Designing a minibinder for a VVA0879 family protein

A surface that mixes charged, polar and oily side chains poses a problem of matching. A binder must cover the oily parts while offering the polar groups something in exchange for the water they lose. Here the surface belongs to a VVA0879 family protein from Latilactobacillus curvatus, and the binder is a helical protein of 79 residues. All structures and outcomes below come from computation, not from measurement.

The target sequence is: MKEQTIQEWKADGSSLFGSNPKKWKFICPSCGHVQSGEEFEKLENCNDWQDVYTKCIGRFVDGKGCNWAAFGLFRTLGKGRKVDGKTEVFDFAMPNTEVDGNE

The starting binder is: QSMREEIAEMAREWREEIEGNEKLDRIERRLAAASDEEIAEIGEELGELVLEYQKLVITYELQGGGGREAARRALRANQ

Each step changes the running best, which at first is the starting binder. Changes always refer to binder residues.

The first step is p.Lys55His, in helix 3. The lysine lies against target Gln50 and forms salt bridges with target Asp48 and Asp51. With this change, predicted binding suffers. No reliable bound arrangement emerges, plausibly because the shorter, mostly neutral histidine cannot pair with both acids. The lysine stays.

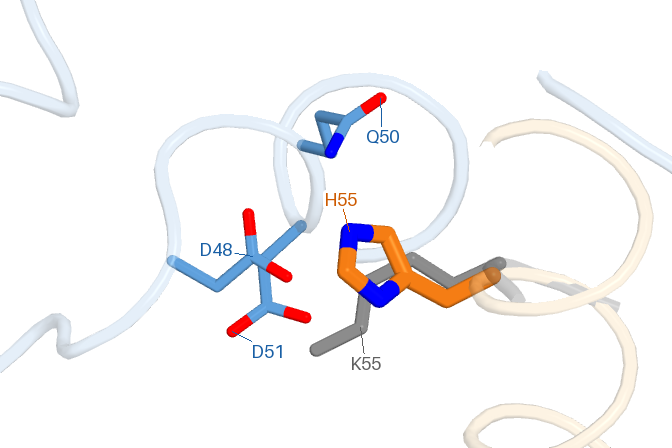
The p.Lys55His variant is overlaid on the earlier pose, with the old side chain gray, the new one orange, and target Asp48, Gln50 and Asp51 blue. Dashes in these pictures mark polar contacts in a single prediction; the discussion ignores those that don't recur across predictions.

In p.Ala40Leu + p.Leu51Ile, the original alanine grazes target Leu73, while the original leucine rests on target Thr54, Lys55, Ala69 and Phe71. The pair leaves a weaker predicted binder and is dropped. Its placement is uncertain, and either added bulk at 40 or altered branching at 51 could be responsible.

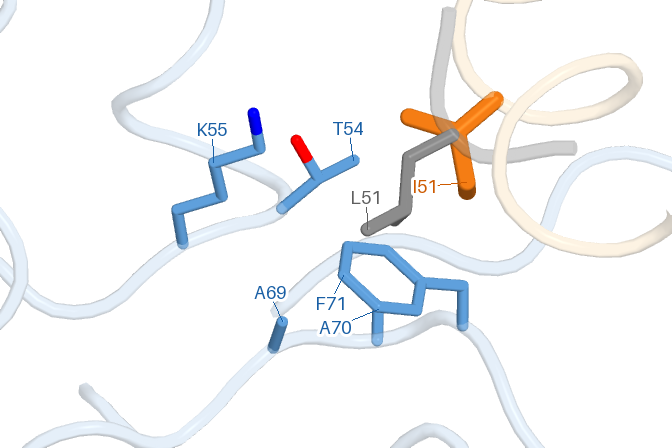
The change p.Leu51Ile is shown with target Thr54, Lys55, Ala69 and Phe71.

The change p.Glu44Asn removes an acid that only brushes target Leu73. Relative to the running best, it lowers predicted affinity and is set aside. The binder cannot be placed with confidence, and so faint an original contact does not explain the loss.

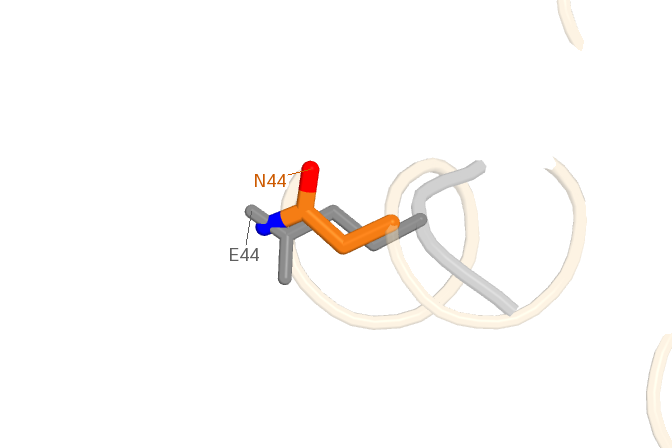
The change p.Glu44Asn is shown, with no target residue near enough to draw.

Next, p.Leu51Asn puts an amide where leucine meets target Thr54, Lys55, Ala69 and Phe71. For this change, predicted binding is much higher, and the variant becomes the running best. The asparagine hydrogen-bonds to target Asp51 and Thr54 while still touching target Phe71, which suggests that it satisfies polar groups the leucine merely covers. Elsewhere, binder Glu44 gains a salt bridge to target Arg59, and binder Glu6 meets target Leu73. The gain comes even though binder Met10, Trp14 and Val50 no longer pack against target Phe71, and binder Glu52 now sits near the like charge of target Asp48.

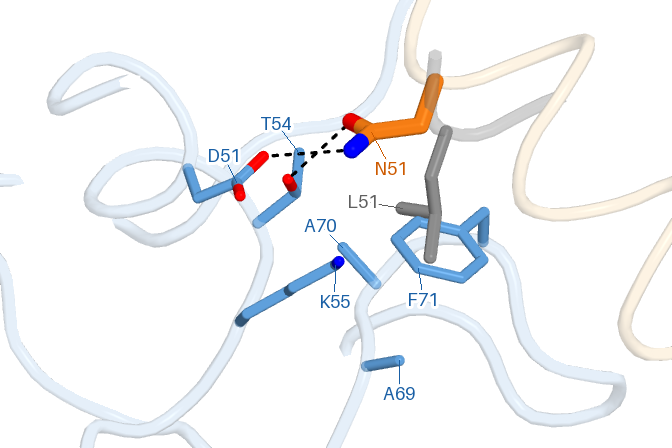
The change p.Leu51Asn is shown among target Asp51, Thr54, Lys55 and Phe71.

The step p.Lys55Tyr + p.Ile58Gln replaces the lysine that bridges target Asp48 and Asp51 and an isoleucine lying on target Trp9 and Tyr53. With both in place, the binder is predicted to fall far short of the running best, which stands. No dependable complex results. Losing the charge pairs and placing an amide against aromatic rings may both contribute.

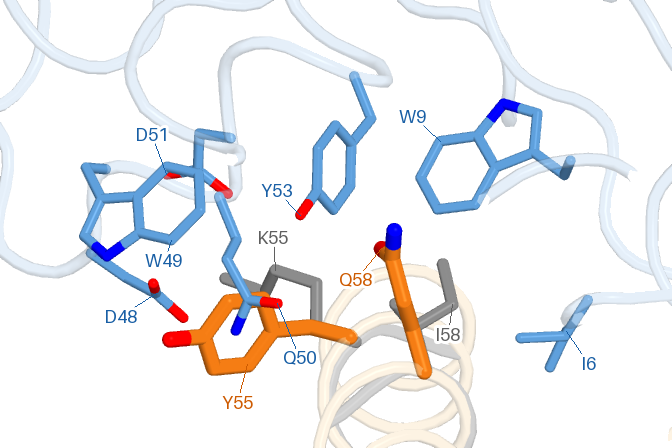
The p.Lys55Tyr + p.Ile58Gln variant is overlaid on the earlier pose beside target Trp9, Asp48, Asp51 and Tyr53.

In p.Met10Gln + p.Leu62Phe, the outgoing methionine scarcely reaches target Phe71, and the leucine leans on target Lys10. With this pair, predicted binding improves, and both changes are carried forward. Binder Gln10 only skims target Leu73, whereas the new ring nestles among target Ile6, Trp9, Lys10, Pro21 and Trp24. Filling that largely hydrophobic pocket is a likely reason, though neither change is tested alone.

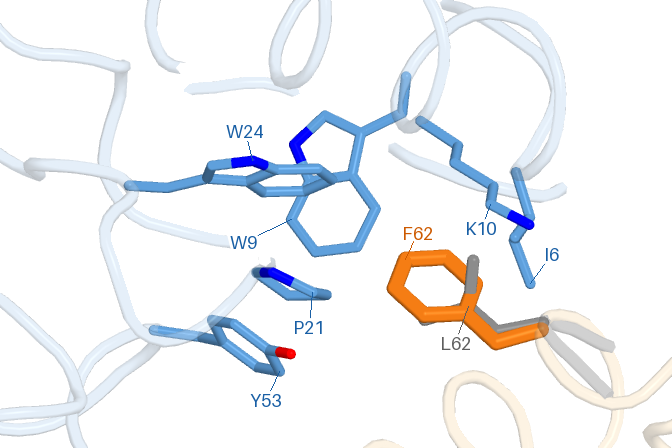
The change p.Leu62Phe is shown with target Ile6, Trp9, Lys10, Pro21 and Trp24.

The change p.Gln54Ser shortens a side chain that rests on target Thr87. It leaves a binder predicted to be about equally good, and is not adopted at this step. Serine keeps the contact and adds a hydrogen bond to the same threonine, perhaps worth little more than the bond to water it replaces.

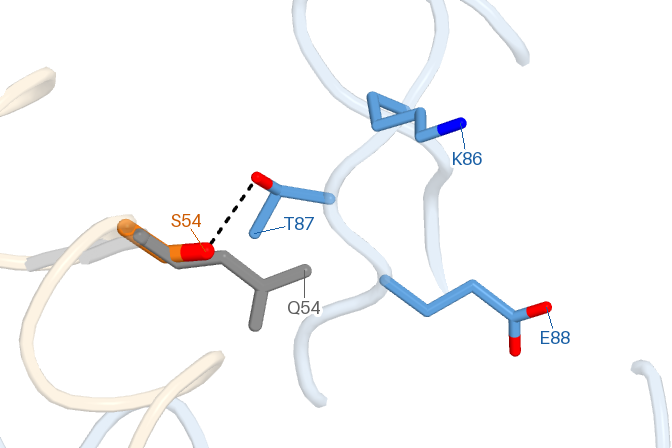
The change p.Gln54Ser is shown beside target Lys86, Thr87 and Glu88.

In p.Glu61Asp, the glutamate touches target Ile6, makes a backbone hydrogen bond with target Gln7 and lies near the like charge of target Asp84. Against the running best, the change lowers predicted affinity, so glutamate stays. Aspartate still touches target Ile6, and it forms a backbone hydrogen bond and a salt bridge with target Lys10. However, binder Phe62 loses its packing against target Ile6, which may cost more than the new charge pair returns.

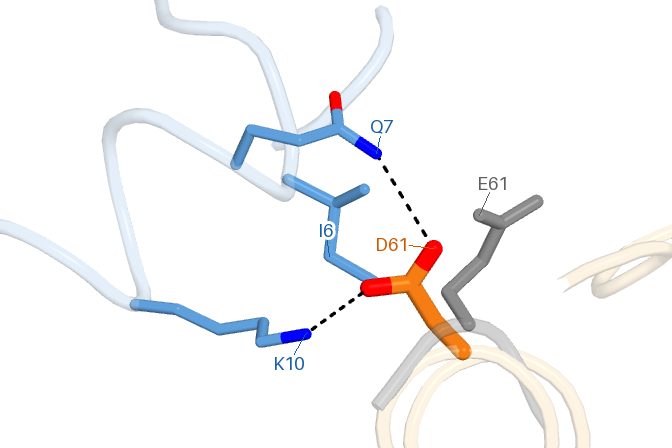
The change p.Glu61Asp is shown with target Ile6, Gln7 and Lys10.

The step p.Glu48Arg + p.Glu61Pro alters that same glutamate along with binder Glu48, which pairs with target Lys55 and Arg59 and touches target Phe71. For this combination, predicted binding is much lower, and neither change is kept. The bound position is unresolved. Arginine probably repels the two basic residues, and proline may distort helix 3.

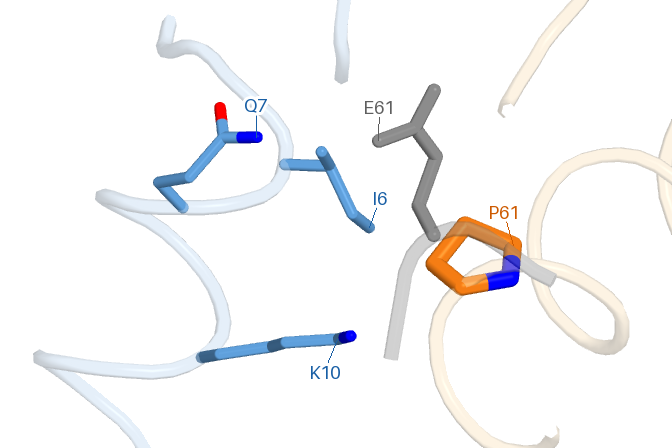
The change p.Glu61Pro is shown near target Ile6, Gln7 and Lys10.

In p.Asn51Asp + p.Glu61Asp, the asparagine bonded to target Asp51 and Thr54 is replaced along with the glutamate on target Ile6. With these in place, the binder is expected to underperform the running best by a wide margin, and both are discarded. No trustworthy pose is found. The loss exceeds that of p.Glu61Asp alone, suggesting an added penalty for facing target Asp51 with another acid.

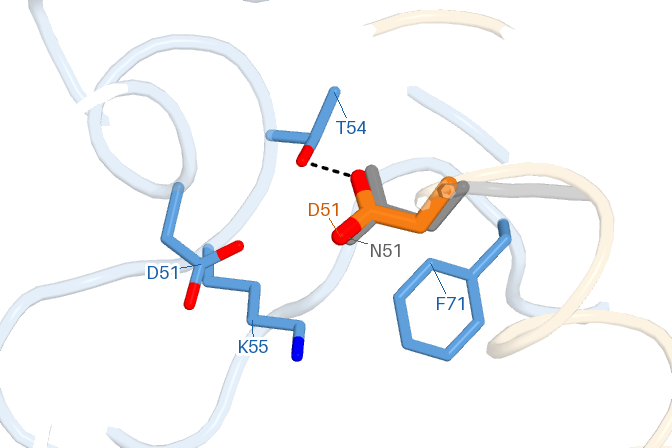
The change p.Asn51Asp is shown with target Asp51, Thr54, Lys55 and Phe71.

Next comes p.Glu6Met + p.Glu52Tyr + p.Gln54Ser. Binder Glu6 lies on target Leu73, binder Glu52 is near target Asp48 and Asp51, and binder Gln54 meets target Thr87. With this trio, predicted binding improves, and all three join the running best. Binder Met6 and Met3 now both touch target Leu73, the tyrosine has no steady partner, and the serine hydrogen-bonds to target Thr87. Since serine alone makes little difference, an oilier contact or relief of charge repulsion probably helps, but the two cannot be separated.

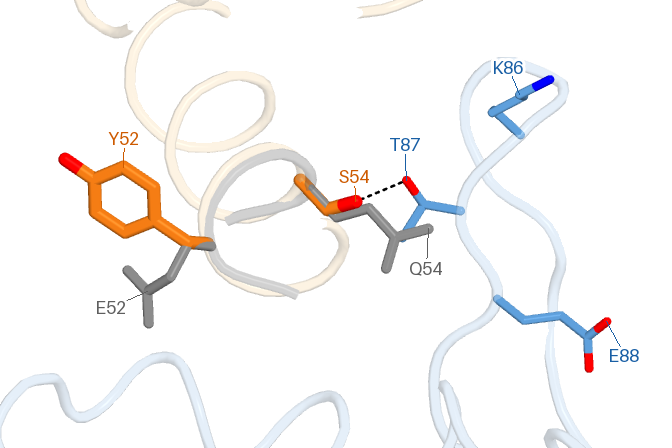
The changes p.Gln54Ser + p.Glu52Tyr are shown with target Lys86, Thr87 and Glu88.

In p.Glu13Arg + p.Asn51Asp + p.Phe62Ile, the outgoing residues are an acid paired with target Arg75, the amide bonded to target Asp51 and Thr54, and the ring in the pocket. The step leaves a much weaker predicted binder and is rejected. The arginine now faces target Arg75 and the aspartate faces target Asp51, both like charges, while isoleucine hardly reaches the pocket. Binder Lys55 also loses its bridge to target Asp48, though it gains a hydrogen bond to target Thr54. All three changes could contribute.

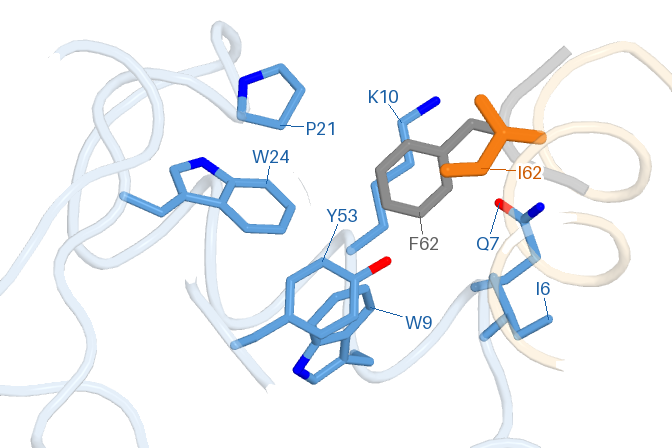
The change p.Phe62Ile is shown among target Ile6, Trp9, Lys10, Pro21 and Trp24.

The step p.Glu13Gln + p.Lys55Val neutralizes the partner of target Arg75 and the partner of target Asp48 and Asp51. With the running best as the baseline, it sharply lowers predicted affinity and is not kept. Glutamine retains a backbone hydrogen bond with target Lys86 and valine touches target Gln50, but the salt bridges at both positions vanish, the likely cause.

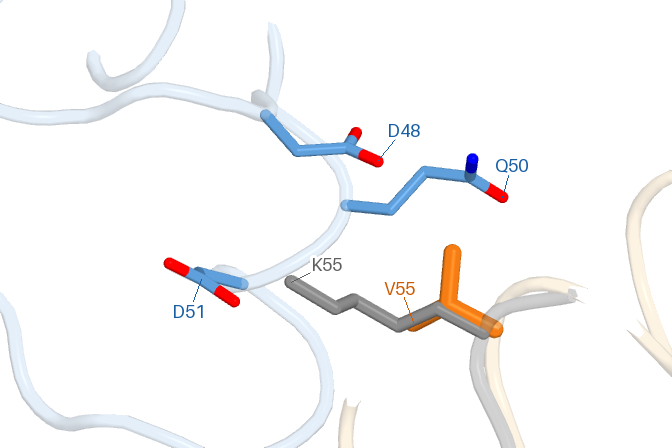
The change p.Lys55Val is shown beside target Asp48, Gln50 and Asp51.

In p.Asn51Leu + p.Ile58Leu, leucines replace the amide at target Asp51 and Thr54 and the isoleucine on target Trp9 and Tyr53. For this pair, computed binding is far lower, and the running best stands. No convincing complex forms. Losing the amide's hydrogen bonds may be enough, so the effect at 58 is unknown.

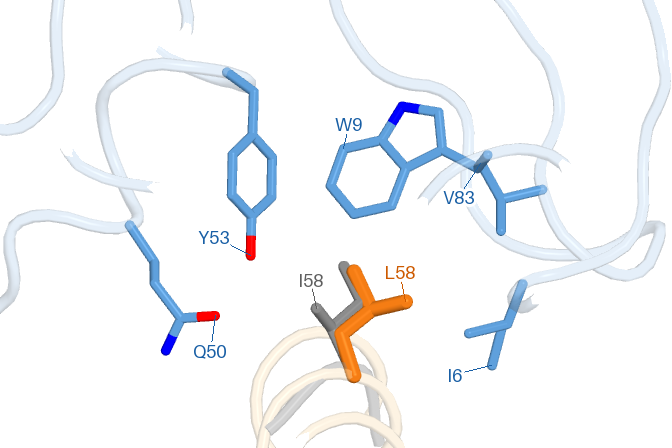
The change p.Ile58Leu is shown with target Ile6, Trp9, Gln50, Tyr53 and Val83.

The step p.Gly47Arg + p.Asn51Leu + p.Phe62Leu changes a glycine just touching target Phe71, the same amide and the pocket ring. With these in place, the binder is predicted to trail the running best badly, and none is retained. Its placement is again unclear. Crowding, lost hydrogen bonds and a less well filled pocket are all possible causes.

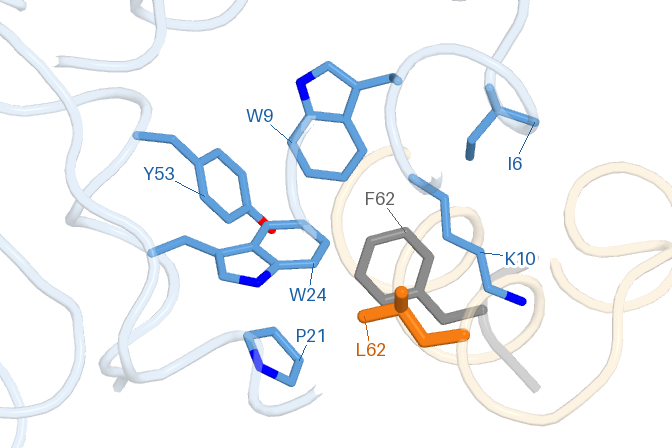
The change p.Phe62Leu is shown with target Ile6, Trp9, Lys10, Pro21 and Trp24.

On its own, p.Asn51Leu restores the starting residue where asparagine bonds to target Asp51 and Thr54 and touches target Phe71. Here predicted binding suffers greatly, so asparagine remains. Leucine rests on target Thr54 and Phe71 without the hydrogen bonds, and binder Glu48 loses its bridge to target Arg59. This reversal supports the inference that the amide helps seat helix 3.

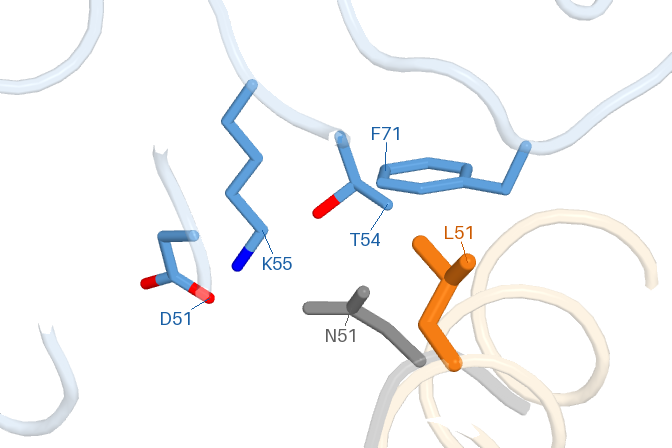
The change p.Asn51Leu is shown among target Asp51, Thr54, Lys55 and Phe71.

The best design overall carries p.Glu6Met + p.Met10Gln + p.Leu51Asn + p.Glu52Tyr + p.Gln54Ser + p.Leu62Phe. Its interface is modelled with confidence, and its predicted binding is far better than that of the starting binder.

Its sequence is: QSMREMIAEQAREWREEIEGNEKLDRIERRLAAASDEEIAEIGEELGELVNYYSKLVITYEFQGGGGREAARRALRANQ

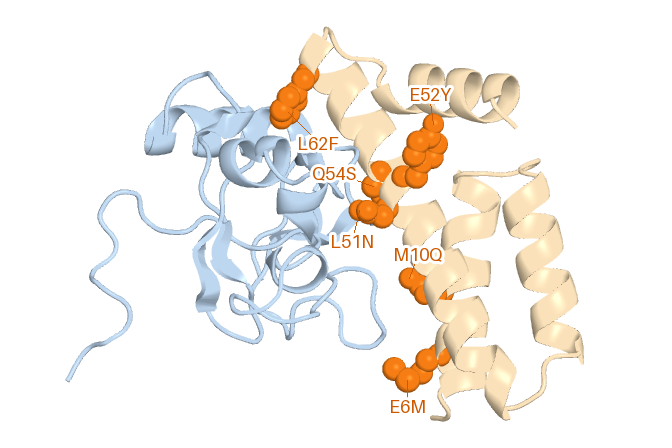
The whole final complex is shown with the target pale blue, the binder pale orange, and side chains that differ from the start as orange spheres.

The predictions favor a binder whose helix 3 matches each patch of this surface in turn. The clearest preference is for a neutral amide at binder position 51, bonded to target Asp51 and Thr54. Around it they favor lysine at 55 for target Asp48 and Asp51, and glutamates at 44 and 48 for the basic patch of target Lys55 and Arg59, although 48 is never changed alone.

Combined changes also point, less firmly, to isoleucine at binder position 58 against target Trp9 and Tyr53, and to an aromatic ring at 62 in the neighboring pocket. In helix 1 they suggest an acid at 13 for target Arg75 and an oily side chain at 6 for target Leu73. Position 54 accepts glutamine or serine. The predictions disfavor leucine or an acid at 51, removal or reversal of the paired charges, and shortening the glutamate at 61, even when that adds a salt bridge.